# A nanobody interface with a HicB-like antitoxin

The target is a HicB-like antitoxin domain-containing protein from Thermus, and the sequence used may be a single domain of it.

Target sequence: MKGMRYTVVLRPDPETPGVWLAEVPALPWCATFGHSPEEALENAKDALEAALEALEALGEAPPPDVTVAQISLDAA

Starting nanobody (VHH) sequence: QLQLVESGGGLVQAGGSMRLSCAASRNAPFYYAGWHRQAPGKQRELVAKIEDGIITYADSVKGRFTISRDNTKNTVYLQMNSLKVEDTAVYYCAALLYGLGEAYWGQGTQVTVSS

Predicted complex (target, then binder):
């Protein structure tokens, strides 16, 4: 749906040099990749739109996004 | 090229039992697997689903129908007991599979319950 925002996690694929993985934690079946972080994110946008359409076709509400937090450990 | 193939439908007397199967043509785990049905002149309605391991039933079938899956066969089942004439419909399976972003639907299987 328009105006929706979802967290995308980008990381290098440890098994395939030059490939970046894009995962959407709120929509866990919806993952993609690209050959740069920018391409992976662009592909994730397309995959996210398809995933939301798939949920609508099943009569399912879009899930809420996840919350991201960071934890800092004390310096020794 | 993913296909969902339903089987197991047919004619059954009221009070009887029937088991529907839905097999996916690809070896990928289900995130969502569900059964929907459409009776003549009515809208398609959810019957039962497994979504992220959580099972939900429509009120009209609770206690009579059981959804299950066998990941080794990429197949989802609907066991239908104590069938009523009102259960007469075309039954469709639907799925979301990990690694595939789209929803997939089977072609449907007819279930007819006679009094």

The site combines a target loop containing Pro28 and Trp29, an alanine-rich helical surface running from Ala47 to Leu58, and the loop residue Glu60. Numbering runs sequentially along each chain and follows no antibody scheme. All structures and effects described here come from a prediction model and may not reflect real binding.

At the start, the binder's Tyr31 in CDR1 and Tyr98 in CDR3 lie against target Pro28 and Trp29, while the backbones of its Gly99 and Gly101 hydrogen-bond to that tryptophan. Binder Tyr32, Leu96, Ala103 and Trp105 gather around target Leu58. In CDR2, Lys49 forms a salt bridge with target Glu60, and Glu51 brings a like charge close to it.

## CDR3 across the site

The first candidate has aspartate in place of binder Leu97, and in its presence predicted binding is diminished. The leucine only grazes target Trp29, and with aspartate the model finds no reliable placement for the binder. So light a contact explains little, though a charge may be unwelcome between two residues that rest on nonpolar surface.

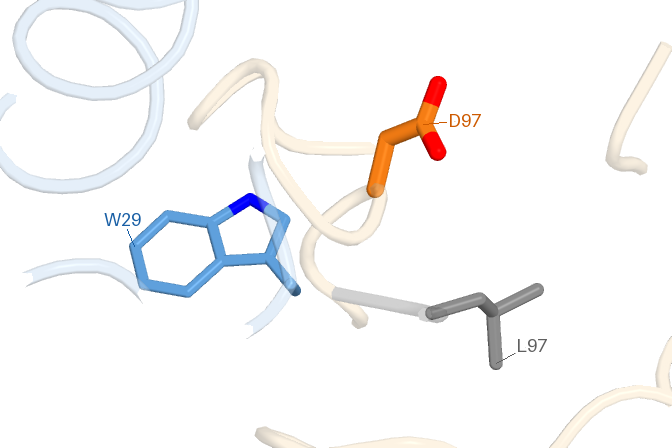
Aspartate (orange) in place of binder Leu97 (gray) near target Trp29 (blue), with the variant laid onto the earlier design's pose. These views use one predicted model apiece and draw its polar contacts as dashes; only those that persist from model to model count as bonds in the text.

Incorporating leucine in place of binder Tyr98 is predicted to reduce affinity. The tyrosine rests against target Pro28 and Trp29, whereas the leucine variant has no dependable pose. Aromatic rings pair well with both proline and tryptophan, so the likely loss is a broad, flat face that leucine cannot supply.

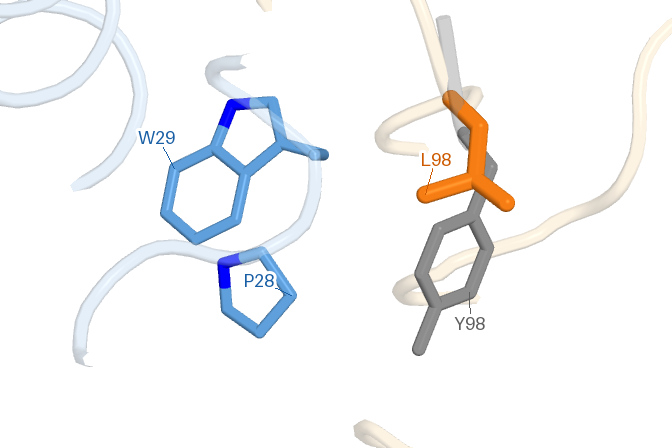
Leucine in place of binder Tyr98, beside target Pro28 and Trp29.

Methionine in place of binder Leu97 is expected to leave the nanobody binding more tightly. Like leucine, it only brushes target Trp29, so the contacts do not explain the gain. A flexible, uncharged side chain may suit the loop better than branched leucine or charged aspartate. This candidate becomes the best design so far, and Met97 is carried forward.

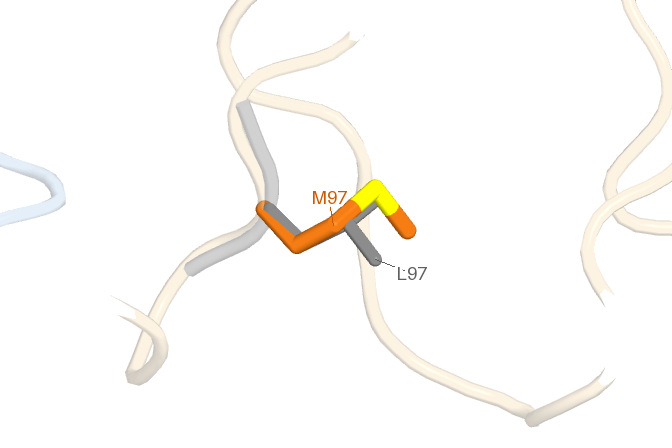
Methionine in place of binder Leu97, with no target residue close enough to be drawn.

With glutamate in place of binder Gly101, modelled binding is greatly diminished. The glycine's backbone hydrogen-bonds to target Trp29, and after the replacement no convincing complex emerges. A long, charged side chain probably has trouble finding either room or water so near the target's helix.

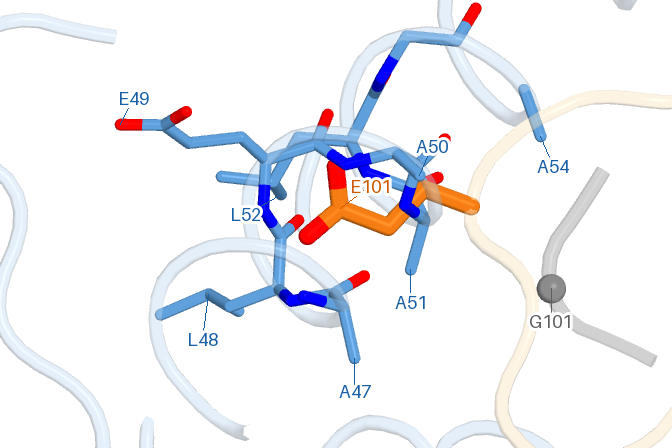
Glutamate in place of binder Gly101, laid onto the earlier pose beside target residues Ala47 through Ala54.

Incorporating aspartate in place of binder Leu96 is predicted to reduce affinity sharply. The leucine touches both target Trp29 and Leu58, linking the loop and helix halves of the site. The aspartate variant cannot be placed with confidence, plausibly because it exchanges that hydrophobic bridge for a charge that is costly to bury.

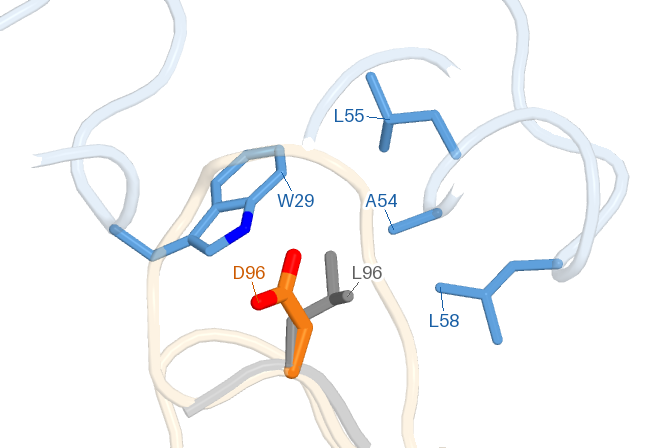
Aspartate in place of binder Leu96, laid onto the earlier pose among target Trp29, Ala54, Leu55 and Leu58.

Valine in place of binder Ala103 is expected to leave the nanobody binding far less tightly. The alanine sits against target Ala54 and Leu58, while the valine variant's position is uncertain. Valine adds only two methyl groups, which suggests that the helix approaches too closely here to admit a branched side chain.

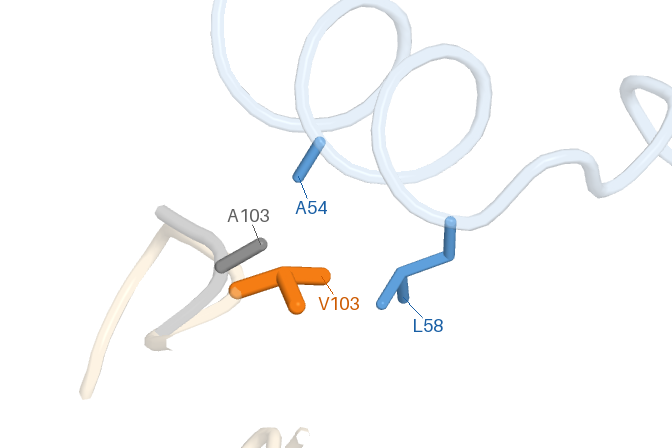
Valine in place of binder Ala103, laid onto the earlier pose against target Ala54 and Leu58.

## Around the target's Leu58 and Trp29

With isoleucine in place of binder Tyr32, in CDR1, computed binding falls steeply. The tyrosine lies along target Leu58 and Glu60, and no reliable pose remains with isoleucine. A ring tipped with a hydroxyl suits a boundary between nonpolar and charged surface, and the shorter, wholly nonpolar isoleucine probably cannot cover the same ground.

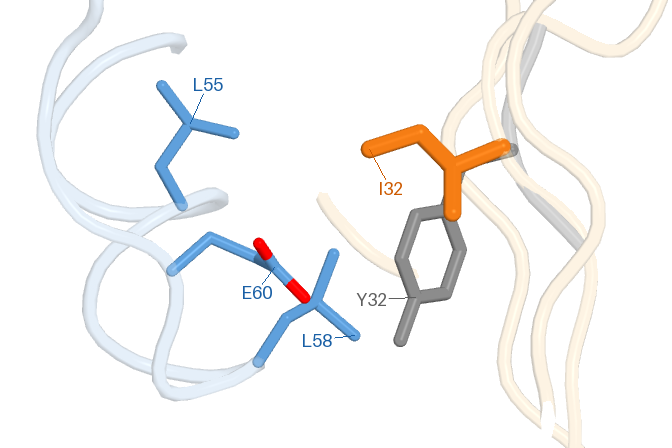
Isoleucine in place of binder Tyr32, laid onto the earlier pose near target Leu55, Leu58 and Glu60.

Incorporating alanine in place of binder Leu96 is predicted to cost a great deal of affinity. Where leucine spans target Trp29 and Leu58, alanine offers a single methyl group, and the model settles on no clear complex. Since alanine is uncharged, lost nonpolar bulk may also account for much of the earlier aspartate result.

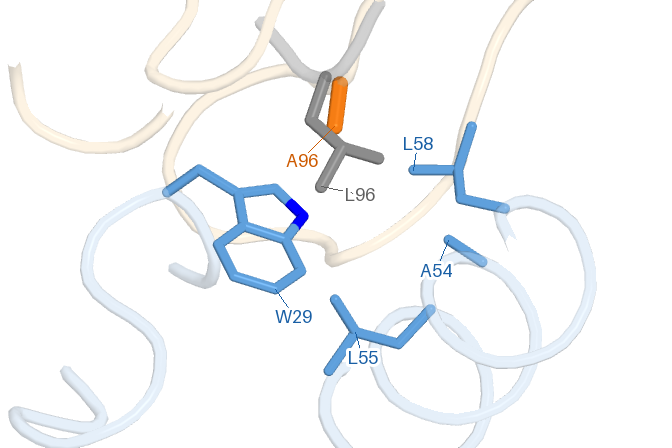
Alanine in place of binder Leu96, laid onto the earlier pose among target Trp29, Ala54, Leu55 and Leu58.

Arginine in place of binder Tyr32 is expected to loosen binding. In principle arginine could pair with target Glu60, but there is no trustworthy pose to show such a bridge. That glutamate already has a partner in binder Lys49, and another positive charge apparently does not make up for the ring's contacts with target Leu58 and Glu60.

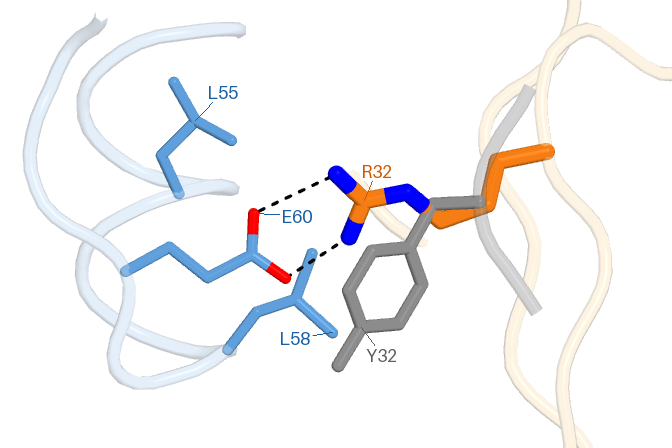
Arginine in place of binder Tyr32, near target Leu55, Leu58 and Glu60.

With alanine in place of binder Tyr98, predicted binding is much diminished. The ring that covers target Pro28 and Trp29 is gone, and the binder's placement becomes uncertain. The loss is larger than with leucine, although the parent designs differ at position 97. A reasonable reading is that nonpolar bulk does part of the job and the aromatic ring does it better.

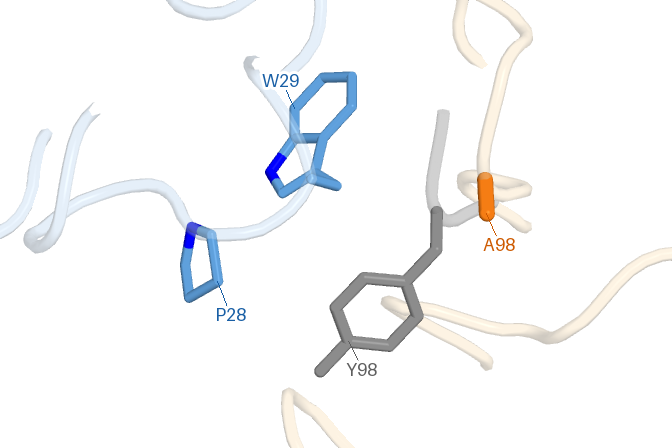
Alanine in place of binder Tyr98, beside target Pro28 and Trp29.

## CDR1 and the base of CDR3

Incorporating aspartate in place of binder Pro29 is predicted to boost affinity. Neither residue makes a consistent contact with the target, and elsewhere binder Lys49 loses its packing against target Glu60, so the contacts offer no explanation. The replacement may free the CDR1 backbone or favor exposure to water. This becomes the best design so far, carrying Asp29 along with Met97.

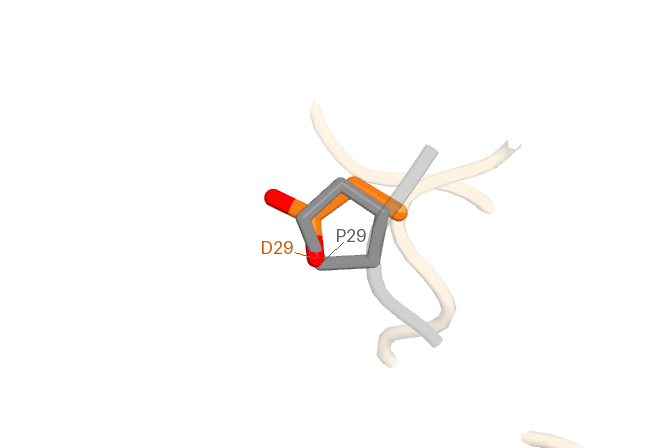
Aspartate in place of binder Pro29, with no target residue near enough to be drawn.

Alanine in place of binder Leu96, now alongside Asp29, is again expected to leave binding far weaker. As before, removing the side chain that reaches target Trp29 and Leu58 leaves no dependable pose. The change in CDR1 does not seem to lessen the need for this bridge.

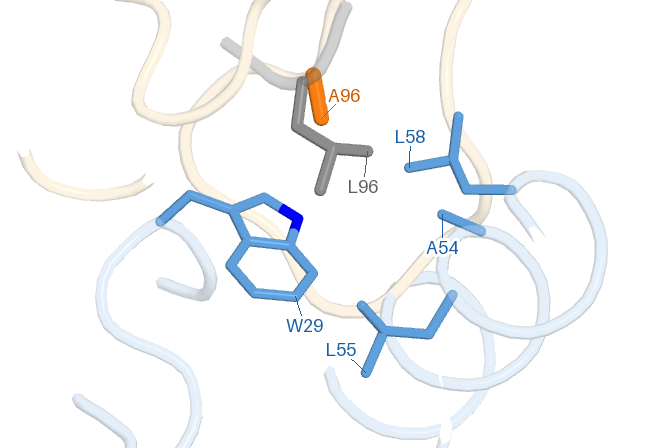
Alanine in place of Leu96 in the Asp29 binder, laid onto the earlier pose among target Trp29, Ala54, Leu55 and Leu58.

With glutamate in place of binder Tyr32, modelled binding is diminished. The tyrosine's packing against target Leu58 and Glu60 gives way to a negative charge close to Glu60. The binder's framework His36 gains a hydrogen bond to the backbone of target Leu58, apparently too little to compensate. Repulsion may contribute, but nonpolar, positive and negative replacements all fare worse, pointing to the missing ring as the shared cause.

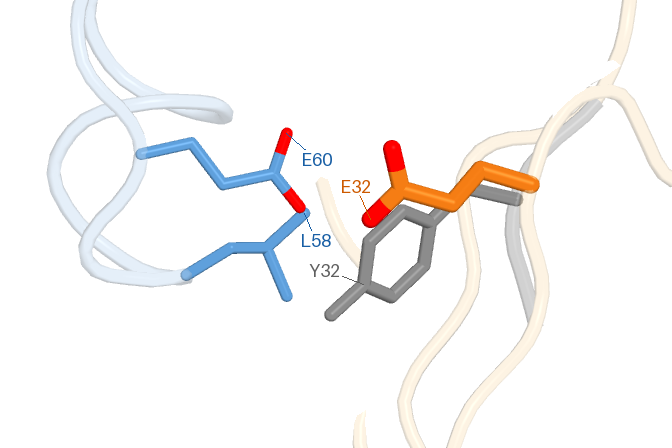
Glutamate in place of binder Tyr32, near target Leu58 and Glu60.

Incorporating methionine in place of binder Leu96 is predicted to reduce affinity greatly. Methionine is hydrophobic and similar in size to the leucine that meets target Trp29 and Leu58, yet it yields no convincing complex. Leucine's branched shape therefore seems to matter too. The same exchange is favorable at neighboring position 97, where the side chain hardly meets the target.

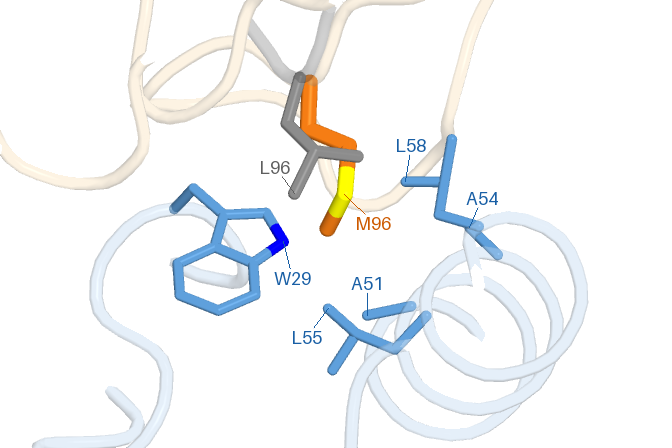
Methionine in place of binder Leu96, among target Trp29, Ala51, Ala54, Leu55 and Leu58.

## CDR3 and the alanine-rich helix

Tyrosine in place of binder Glu102 is expected to leave the nanobody binding much less tightly. The glutamate makes only glancing contact with target Ala54, and the tyrosine variant cannot be reliably positioned. That contact does not explain so large a loss, which may instead reflect a change in the shape of CDR3.

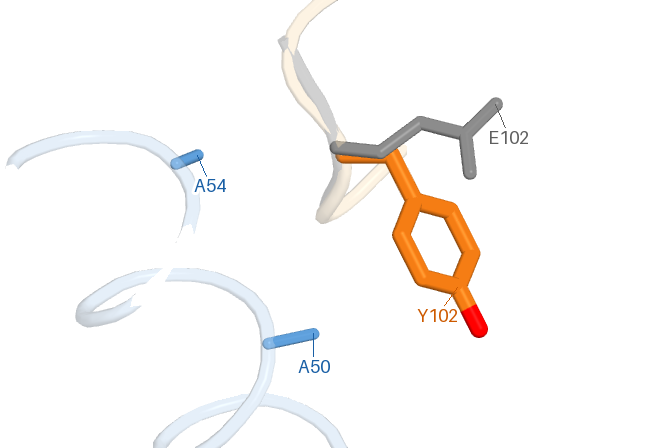
Tyrosine in place of binder Glu102, near target Ala50 and Ala54.

With proline in place of binder Gly101, predicted binding is greatly enhanced. In the best design so far, the glycine only skims target Trp29, Ala50, Ala51 and Ala54. Proline makes a backbone hydrogen bond to Trp29 and nestles against Ala47, Ala50 and Ala51. Its compact nonpolar ring probably suits these small methyl side chains in a way glutamate cannot, and it may also stiffen the loop. Although binder Ala103 loses contact with target Leu58, this candidate takes the lead and Pro101 is kept.

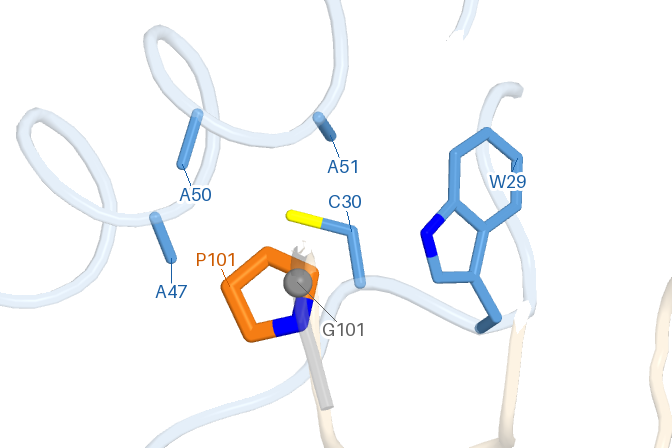
Proline in place of binder Gly101, with target Trp29, Cys30, Ala47, Ala50 and Ala51.

Incorporating tyrosine in place of binder Leu96 brings a large drop in computed affinity. The leucine's fit against target Trp29 and Leu58 is replaced by an uncertain pose, plausibly because the ring is too large for the space. Charged, smaller, unbranched and larger side chains all fall well short of leucine here.

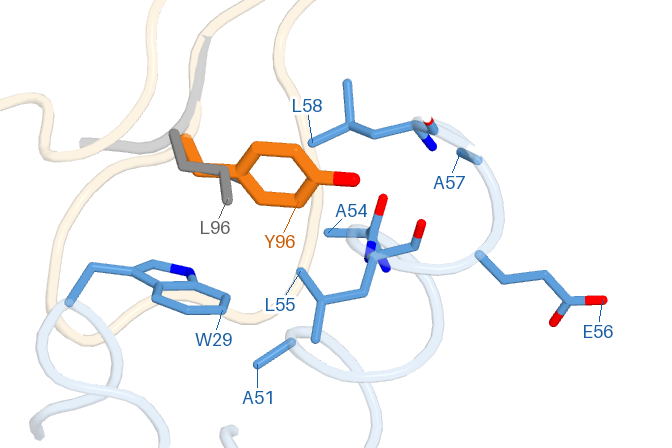
Tyrosine in place of binder Leu96, laid onto the earlier pose near target Trp29, Ala51 and Ala54 through Leu58.

Threonine in place of binder Pro101 is expected to leave the nanobody binding far less tightly. Threonine still meets target Ala47 and Ala50, but loses Ala51 and the hydrogen bond to Trp29. At target Leu58, binder Ala103 regains contact while His36 loses it. Partial coverage of the helix seems a poor substitute for proline's fit and backbone restraint.

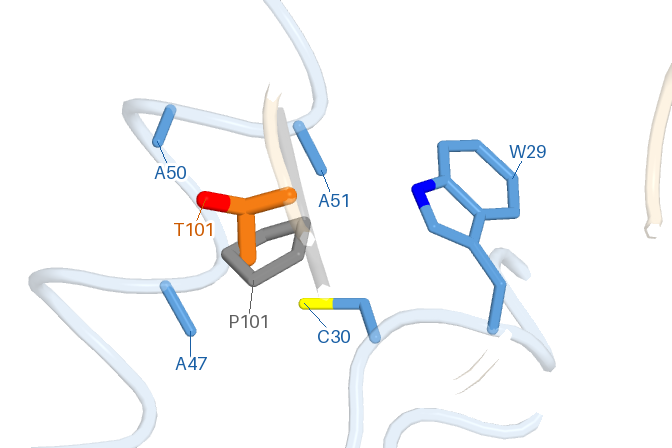
Threonine in place of binder Pro101, with target Trp29, Cys30, Ala47, Ala50 and Ala51.

## The interface as a whole

The best design overall has aspartate in place of Pro29, methionine in place of Leu97 and proline in place of Gly101. It is predicted to bind far better than the starting nanobody, and its interface is modelled with confidence.

Final sequence: QLQLVESGGGLVQAGGSMRLSCAASRNADFYYAGWHRQAPGKQRELVAKIEDGIITYADSVKGRFTISRDNTKNTVYLQMNSLKVEDTAVYYCAALMYGLPEAYWGQGTQVTVSS

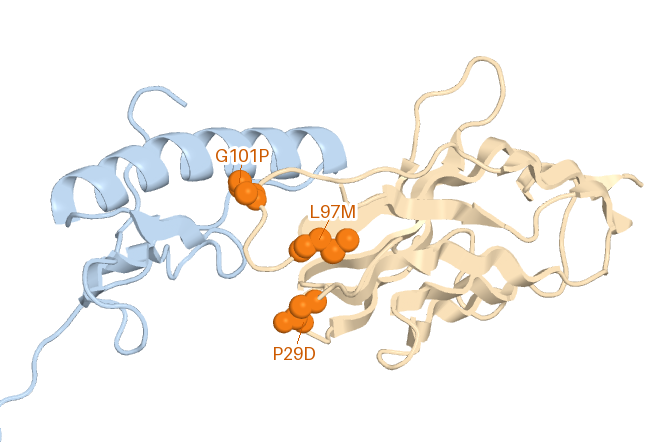
The whole final complex, with the target pale blue, the binder pale orange and the side chains that differ from the start as orange spheres.

For this target, the predictions favor a binder with closely fitted, largely nonpolar contacts. Binder position 96 calls for leucine to bridge target Trp29 and Leu58. Tyrosine is preferred at 98, against target Pro28 and Trp29, and at 32, against target Leu58 and Glu60. Facing the helix alanines, compact residues do best: proline at 101 and alanine at 103. Binder Asp29, Met97 and Glu102 are also favored, for reasons the contacts leave open. Binder Tyr31, His36, Lys49, Gly99 and Trp105 supply further contacts, though alternatives to them are untested.

The predictions argue against charge at binder positions 96, 97 and 101, against giving up the ring at 32 or 98, and against added bulk at 96, 102 or 103. Where the binder already lies close to this target, they favor a matching shape over hydrophobicity alone.